# Side-chain replacements in a minibinder against a Gfo/Idh/MocA oxidoreductase

The target was a Gfo/Idh/MocA family oxidoreductase from Actinomycetes, or possibly one domain of it. Its site combined an arginine-bearing helix, several strands, and loops rich in proline, threonine and aromatic residues.

Target sequence: MSDIEPVGIAVLGAADIAWRRTVPAVRRCAGLRLVAVASRTPEKARAFADAFDCEAVTGYERLLAREDVAAVYIPLPNALHEEWAEAALRAGKHVLVEKSLTTSAAAATALVRTAETAGLAFMENFAFLGHPQHDRVRELIADGVIGEPQVVSASFGIPRADSGLIRYSRELAGGALRETGCYPVRLAQLHLGDGIGVLGARLRYDPDSGVDVSGSVLLADSAGLTAQCDFGLTHAYRNTYAVWGSEGRIEVDWAFTPPPTTRPVIRLHRADSREERVLPAADQFLGAVTTFAEACADPSGHRRHGTDAVRQATLLESVVRRAGAADPAGPSAVHDARSAHVPA

Starting binder sequence: GIDERFKALEQELGEIDSKIVDLIQEANKVGGEERKEIIEQIRANLEEMKEALAKLKEVVEDANYDLYIMYSYYFFRDYIREVEEKIREFEAE

Predicted structure:
């Protein structure tokens, strides 16, 4: 029944993640067709276009004016997500925007309402949700394998690197929360559902860069299921979560960014057994863009992606607010005066 | 270039990972000398993985610590350590 022509998608920004992960996945997705790439730098657009056999466009406005572009993928630095997501929606394009979209609940709500009013798909790209392993974990929980869930714990941290990188740039809206912490928080959203809220948060800021480099968050739902999230940019590598229930525990290592060529292992610990379940390899970026293609074909049937993006932004906003209230030395309000510089 | 090197190395590492996963599952089913022979095969594949990982580390550096190349590097580095620990567990039995 797939006589429907693929959705023409363009890349708004010649970013490394697009080159290395998302665009190869788009080319394998039957529901999408890669049309063009835009950059403010003609040479970057041309190199990208040559590598992937699509059109190079100089300037984002020119890309958005194209009639053969029905959807855009936005892999720009965090600071640019709101502006260009809004511009793309106003140009009548479905939007797939990289995480983290924003830490403003109001901004996320406005973007999603714009998309819904225009009949457009809007999805924040948490690619890890496209990996089947997380559905398998949820199935095990629903089957009662660990009894009643009590605690979700999730950690994502990476070692310190060169301070000149985007993730250390306050002007580009870097920092641990937006770069690594968003993953544990999004996982907590998946498991705790609509009633999730932040109970407490701590962020530690790097005095030289002004970005947060470490964080811890406690979340809960109304039934008392809690989530504990730890993350950072100054940490020995850790990429894992666990769900601890009344009768057992499920562990997932390399949860958020597994290579597409590896077979994941889910570990199940119960009083009378320990099991490892090996799953097939999967490309989570292919899963993500396939989900986006489905949303483009039926935006009203896929409004949950917008709802999830608003909830995510609301949670991140609450983290920032509570961390500021709990740690007056935090730089959030004091550093708003710095100018943004946005290469792309 | 960098992208071609990364793609080739990630595919090579994934193939080695697949062999190691199969060997570990096989080792779980047996004991004694048969298990020892499988463990030696795991070790041989682990040495190949270490060699490919060293090349991937160079790609991480050449790519100025691009996040998705770094994530792949960290995955395989830590996987090697987990396999080494699993070997020790088999041998302690």
């Amino acid at each position: 029944m797939s006589d429907i022509e693929p959705v023409g998608i363009a890349v708004l920004g010649a970013a490394d993640i697009a080159w290395r992960r998302t665009v190869p996945a788009v080319r394998r997705c039957a529901g999408l067709r890669l049309v063009a790439v835009a950059s403010r730098t003609p040479e970057k657009a041309r190199a990208f276009a040559d590598a992937f056999d699509c059109e190079a466009v100089t300037g984002y406005e020119r890309l958005l004016a194209r009639e053969d572009v029905a959807a855009v993928y936005i892999p720009l630095p965090n600071a640019l997500h709101e502006e260009w997501a809004e511009a793309a929606l106003r140009a009548g394009k479905h939007v797939l925007v990289e995480k983290s979209l924003t830490t403003s609940a109001a901004a996320a709500t406005a973007l999603v309402r714009t998309a819904e009013t225009a009949g457009l798909a809007f999805m924040e790209n948490f690619a890890f949700l496209g990996h089947p392993q997380h559905d398998r974990v949820r199935e095990l929980i629903a089957d009662g394998v660990i009894g009643e869930p009590q605690v979700v714990s999730a950690s994502f941290g990476i070692p310190r690197a060169d301070s000149g990188l985007i993730r250390y740039s306050r002007e580009l809206a870097g920092g641990a929360l937006r770069e690594t912490g968003c993953y544990p928080v999004r996982l907590a959203q998946l498991h705790l559902g609509d009633g999730i809220g932040v109970l407490g948060a701590r962020l530690r800021y790097d005095p030289d860069s002004g970005v947060d480099v470490s964080g811890s968050v406690l979340l809960a739902d109304s039934a008392g299921l809690t989530a504990q999230c730890d993350f950072g940019l100054t940490h020995a590598y850790r990429n894992t979560y666990a769900v601890w229930g009344s009768e057992g525990r499920i562990e997932v290592d390399w949860a958020f960014t597994p290579p597409p060529t590896t077979r994941p292992v889910i570990r199940l610990h119960r009083a009378d057994s320990r099991e490892e379940r090996v799953l097939p390899a999967a490309d989570q970026f292919l899963g993500a863009v396939t989900t986006f293609a489905e949303a483009c074909a039926d935006p009203s049937g896929h409004r949950r992606h917008g709802t999830d993006a608003v909830r995510q932004a609301t949670l991140l906003e609450s983290v920032v607010r509570r961390a500021g209230a709990a740690d007056p030395a935090g730089p959030s309000a004091v550093h708003d005066a710095r100018s943004a510089h946005v290469p792309a | 270039g960098i992208d071609e090197r990364f793609k080739a190395l990630e595919q090579e590492l994934g193939e080695i990972d697949s062999k190691i996963v199969d060997l570990i599952q096989e080792a779980n089913k047996v004991g004694g000398e048969e298990r020892k022979e499988i463990i030696e095969q795991i070790r041989a594949n682990l040495e190949e993985m270490k060699e490919a990982l060293a090349k991937l580390k160079e790609v991480v550096e050449d790519a100025n610590y691009d996040l998705y190349i770094m994530y792949s590097y960290y995955f395989f580095r830590d996987y090697i350590r987990e396999v080494e620990e699993k070997i020790r567990e088999f041998e302690a039995e």

The binder faced the site mainly with its first and third helices. Each candidate was made from the best design so far and compared with it. All structures and outcomes were predicted by computation, and none was measured.

## E10I

Binder E10, in the first helix, formed a salt bridge with target R21, lay against P259 and shared a backbone hydrogen bond with T261. The E10I replacement reduced predicted affinity. Isoleucine kept that hydrogen bond and rested on target T261, but lost the other contacts. Leaving R21 without a charged partner was a likely cost.

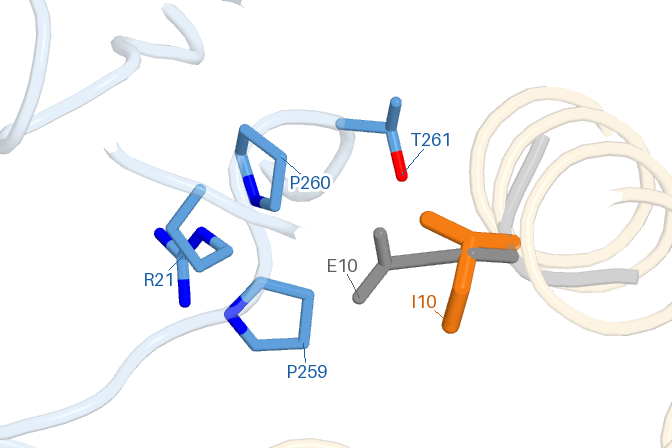
E10I is shown with the old side chain in gray, the new one in orange, and target R21, P259, P260 and T261 in blue. In every panel, a dashed line is a polar contact in that particular model; the discussion ignores those that don't recur across predictions.

## E10Y

Tyrosine next replaced the same glutamate, the partner of target R21. Under E10Y, the modelled interface became neither stronger nor weaker. Tyrosine hydrogen-bonded to target T261, while binder D66 took up a salt bridge with R21, perhaps making up for the lost one.

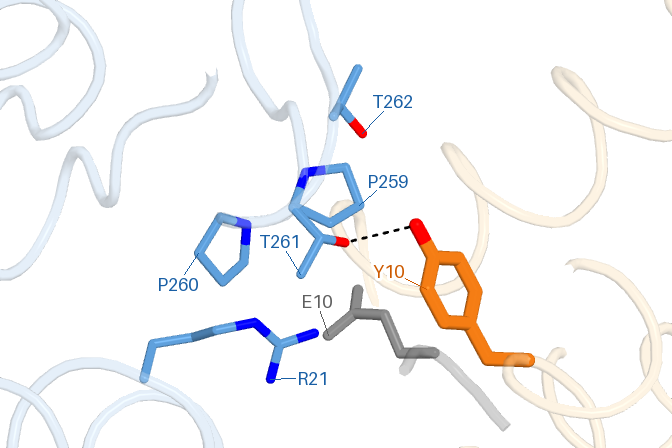
E10Y is shown with target R21 and P259 through T262.

## F6Y/N64W/D66Q

Binder F6 rested on target R21. In a binder loop, N64 grazed target L165, and D66 paired with target R20 near the like-charged D16. The predicted interface after F6Y/N64W/D66Q was far less stable.

Y6 hydrogen-bonded to target R21, W64 lay against target D162, and Q66 touched target D16 and hydrogen-bonded to R20. Losing the loop's salt bridge may have mattered, but the three effects could not be separated.

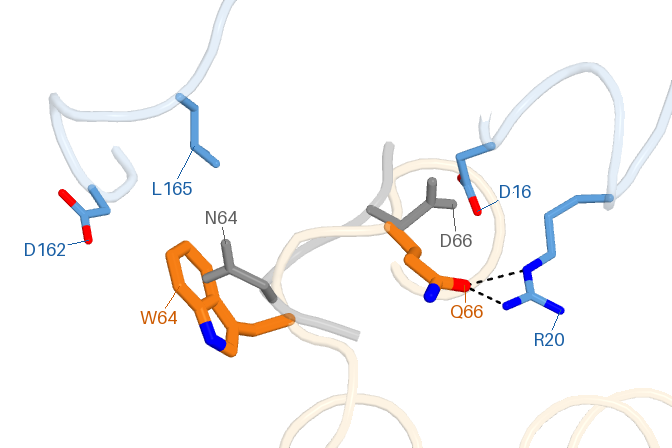
D66Q and N64W are shown with target D16, R20, D162 and L165.

## F6Q

This candidate changed only the binder ring lying against target R21. For F6Q, the prediction was essentially unchanged binding. Glutamine hydrogen-bonded to R21 and binder D66 gained a salt bridge to it, while binder E10 lost contact with target P259. Polar contacts apparently could stand in for the ring's packing.

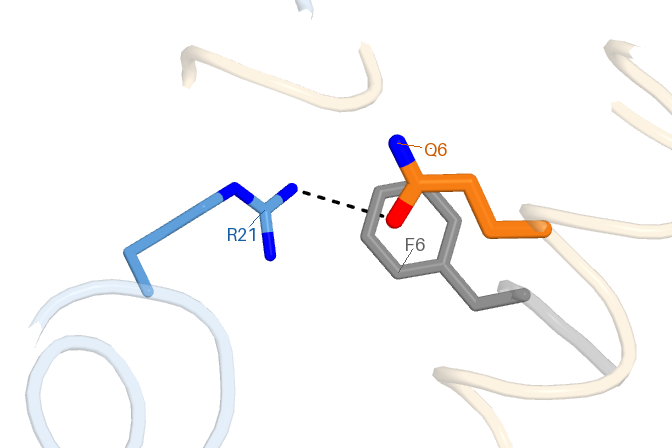
F6Q is shown beside target R21.

## E10K

Lysine reversed the charge of binder E10, which had paired with target R21. The replacement was about neutral for predicted affinity. K10 only skimmed target P259 and T261, but binder D66 again paired with R21, suggesting that the arginine's partner could come from either position.

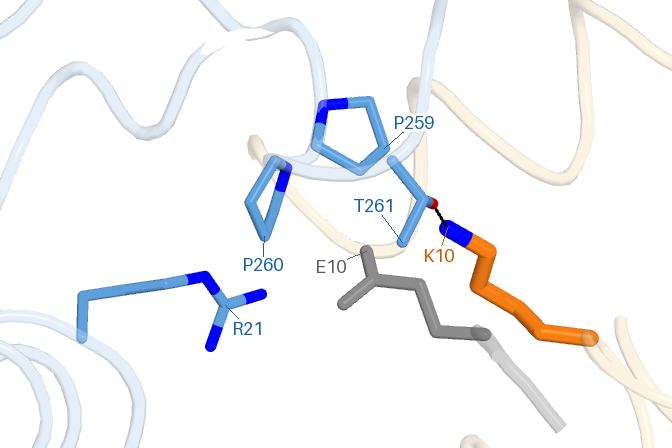
E10K is shown with target R21, P259, P260 and T261.

## E10H

Histidine took the place of binder E10 beside target R21, P259 and T261. Under E10H, the computed interface stayed about as strong. As with tyrosine, the new residue hydrogen-bonded to T261, and a salt bridge from binder D66 to R21 probably compensated.

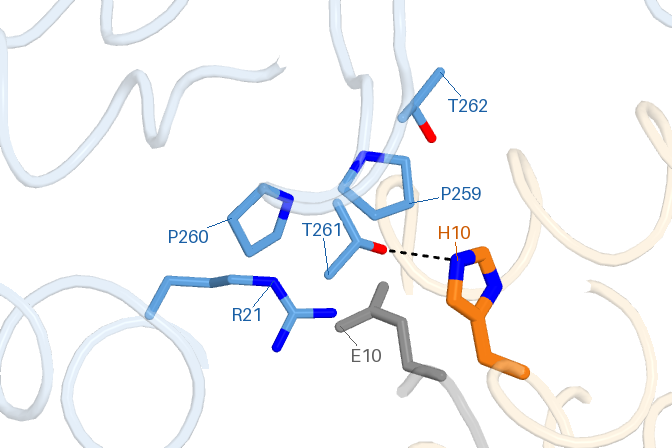
E10H is shown with target R21 and P259 through T262.

## E10W

Tryptophan put a larger ring where binder E10 had reached target R21 and the loop around P259. The modelled interface after E10W was less stable. W10 lay against target P259 and hydrogen-bonded to T261, yet binder D66 gained no bridge to R21. As with isoleucine, the unpaired arginine was a plausible cause. The starting sequence remained the best design so far.

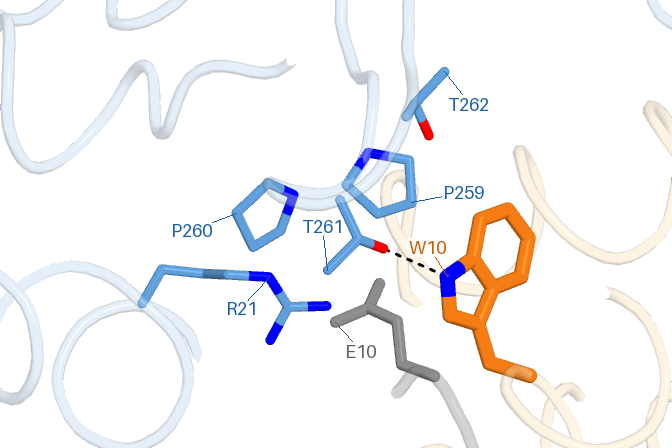
E10W is shown with target R21 and P259 through T262.

## L67D

Binder L67, in the third helix, rested its nonpolar side chain against target R167. For L67D, the prediction was enhanced binding, and the replacement was carried forward. Aspartate formed a salt bridge with R167. Matching that charge apparently outweighed the loss of a hydrogen bond between binder D3 and target W19.

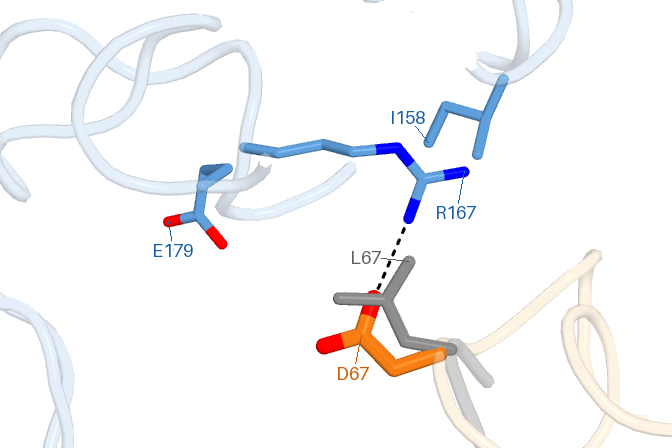
L67D is shown with target I158, R167 and E179.

## Y74R

Binder Y74 lay against target P159 and Y237. The Y74R replacement lowered predicted affinity and was set aside. Arginine touched target Y237 and W254 but left P159, and binder Y68 and M70 lost contact with target T257 and I158, respectively. A flexible, charged chain probably suited this largely nonpolar patch less well than a ring.

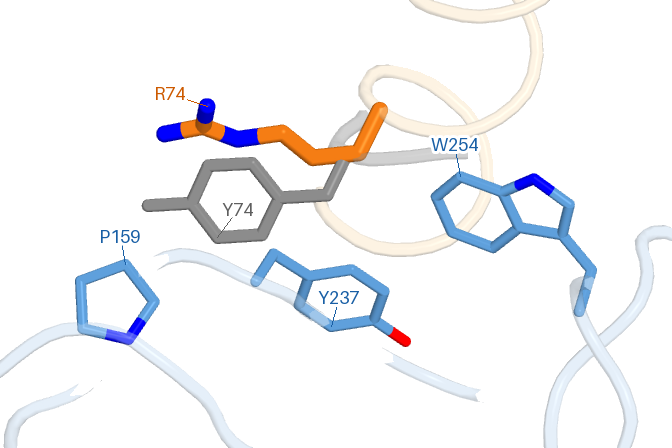
Y74R is shown with target P159, Y237 and W254.

## G14S/Y68K/E82T

Binder G14 scarcely reached target T261, whereas Y68 nestled among target I17, R21, T257 and F285. Binder E82 touched target W254 and paired with R267, close to the like-charged D253. Under G14S/Y68K/E82T, the predicted interface became far weaker, and the candidate was dropped.

S14 hydrogen-bonded to target T261, K68 kept only target I17 and R21, and T82 kept only target W254. Binder E10 and D17 also lost backbone hydrogen bonds. Exchanging a well-packed ring for a positive charge beside an arginine was a plausible cause, although no candidate isolated it.

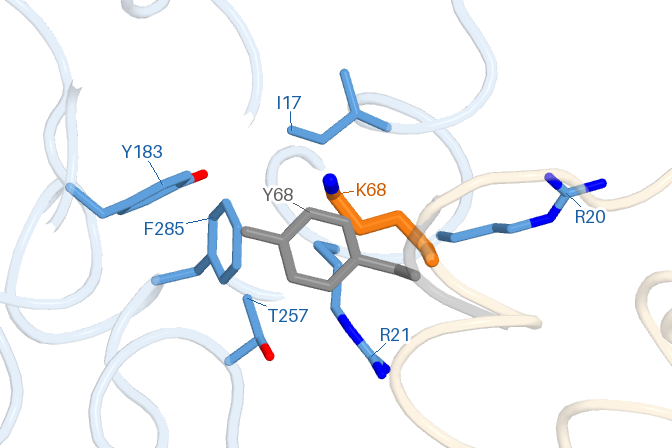
Y68K is shown with target I17, R20, R21, Y183, T257 and F285.

## D17Q

Binder D17, in the first helix, touched target T262 and hydrogen-bonded to the backbone of R263. The computed interface after D17Q was more stable, and the replacement joined L67D in the best design so far. Glutamine made the same contacts, with small packing gains and losses elsewhere, so the contacts did not explain the improvement.

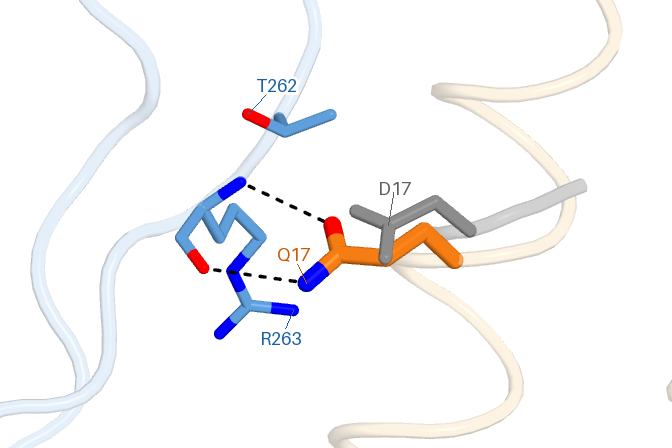
D17Q is shown with target T262 and R263.

## D67L/Y74W/K86R

Binder D67 paired with target R167, Y74 rested on target P159 and Y237, and K86 now only brushed target E276. For D67L/Y74W/K86R, the prediction was enhanced binding, and all three replacements were carried forward.

The restored leucine gave up its salt bridge, but W74 extended its packing to target I158 and R86 formed a salt bridge with target E276. Binder Q25 also gained a hydrogen bond to E276, and binder V21 reached target V265. The broader ring and new charge pair may together have outweighed the loss, though neither could be credited alone.

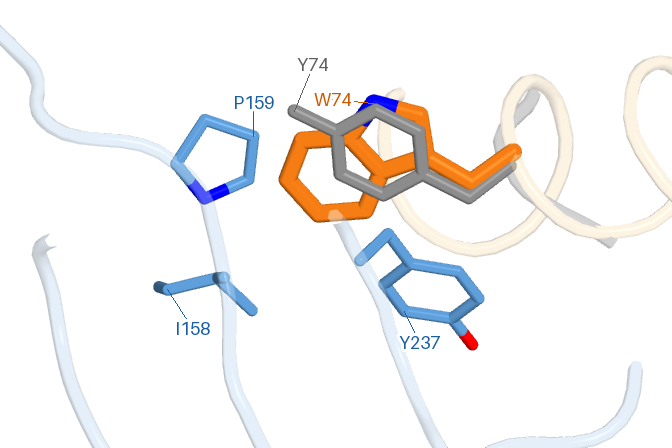
Y74W is shown with target I158, P159 and Y237.

## Y71F

Binder Y71 lay against target F156 and T257. The Y71F replacement left predicted affinity about the same, and tyrosine was retained. Phenylalanine kept both contacts and added target Y237, suggesting that the hydroxyl contributed little.

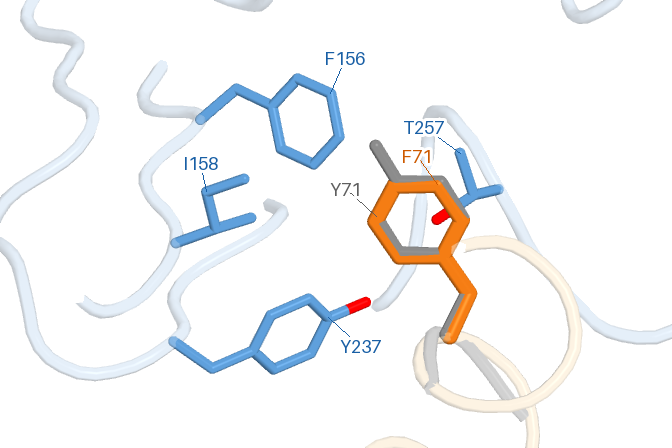
Y71F is shown with target F156, I158, Y237 and T257.

## E10T/S72L/F75M

Binder E10 contacted target R21 and P259 through T261, S72 grazed target P259, and F75 sat among target W254, P259 and T262. Under E10T/S72L/F75M, the modelled interface became weaker, and none was kept.

T10 held only target T261, L72 pressed against target P259, and M75 spread across target Y237, W254 and T257 through P259. Binder Q25, F76 and D78 lost contacts. The missing bridge to R21 fitted the earlier pattern, but the other replacements could also have been responsible.

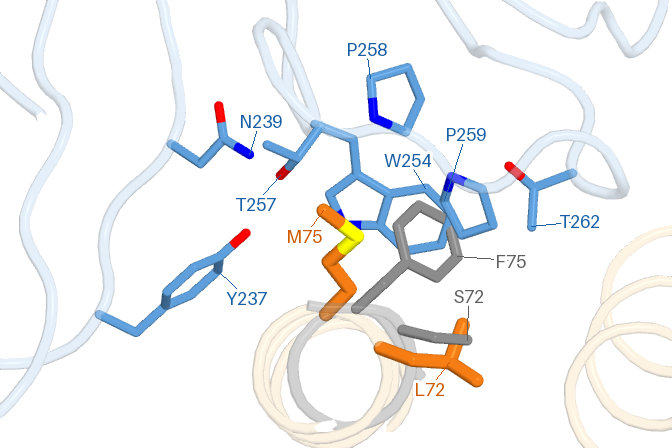
F75M and S72L are shown with target residues including Y237, W254, T257, P258 and P259.

## E10Y with Q17, W74 and R86 present

Tyrosine again replaced binder E10, which still paired with target R21 and touched P259 through T261. This time the predicted interface was less stable, and glutamate stayed. Y10 kept target P260 and T261, but binder F6 lost target R21 and binder V21 lost target V265. Binder D66 formed no compensating bridge, which may explain why a previously tolerated replacement now carried a cost.

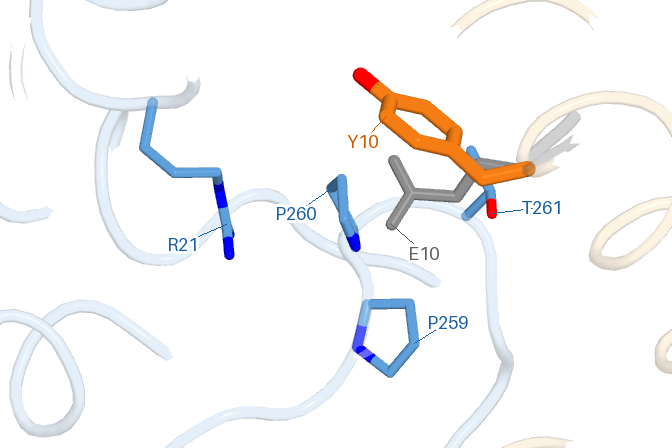
E10Y is shown with target R21, P259, P260 and T261.

## Y79W

Binder Y79 rested against target W254. For Y79W, the prediction was little change in binding, so tyrosine remained. The larger ring found no new partner, which may explain the lack of gain, and contacts lost by binder V21, Q25 and D78 had no evident cost.

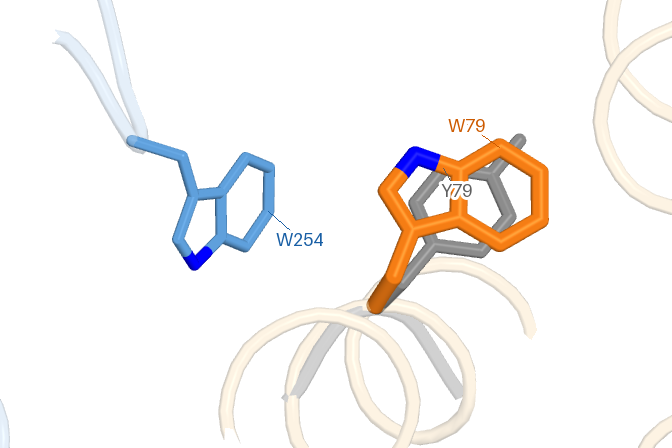
Y79W is shown beside target W254.

## The resulting design and the target's preferences

The best design overall came from the D67L/Y74W/K86R candidate. It differed from the start by D17Q/Y74W/K86R and ranked far above it in predicted binding.

Final binder sequence: GIDERFKALEQELGEIQSKIVDLIQEANKVGGEERKEIIEQIRANLEEMKEALAKLKEVVEDANYDLYIMYSYWFFRDYIREVEERIREFEAE

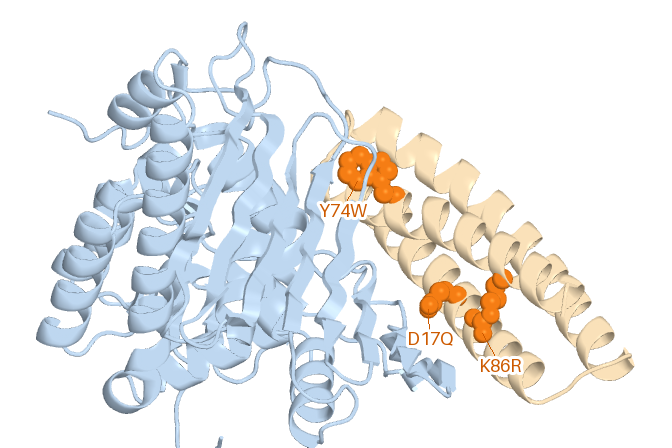
The final complex is shown with the target in pale blue, the binder in pale orange, and side chains that differ from the start as orange spheres.

The predictions favored an aromatic face on the binder's third helix: Y68 against target I17, R20 and R21, tyrosine or phenylalanine at 71 against target F156, and W74 against target I158, P159 and Y237. Binder F75, F76 and tyrosine or tryptophan at 79 together covered target W254, P259 and T262.

Around that face, the favored design matched charges. Binder D3 and D66 paired with target R20, E10 with target R21, D22 with target R263, and R86 with target E276, although D3 and D22 were never varied. Glutamine was preferred to aspartate at binder position 17. Aspartate at 67 helped as a single replacement but was absent from the best design.

The predictions argued against arginine at binder position 74 and, less certainly because other replacements accompanied them, lysine at 68 and glutamine at 66. Most consistently, they disfavored removing binder E10 unless another acidic side chain took over its salt bridge with target R21.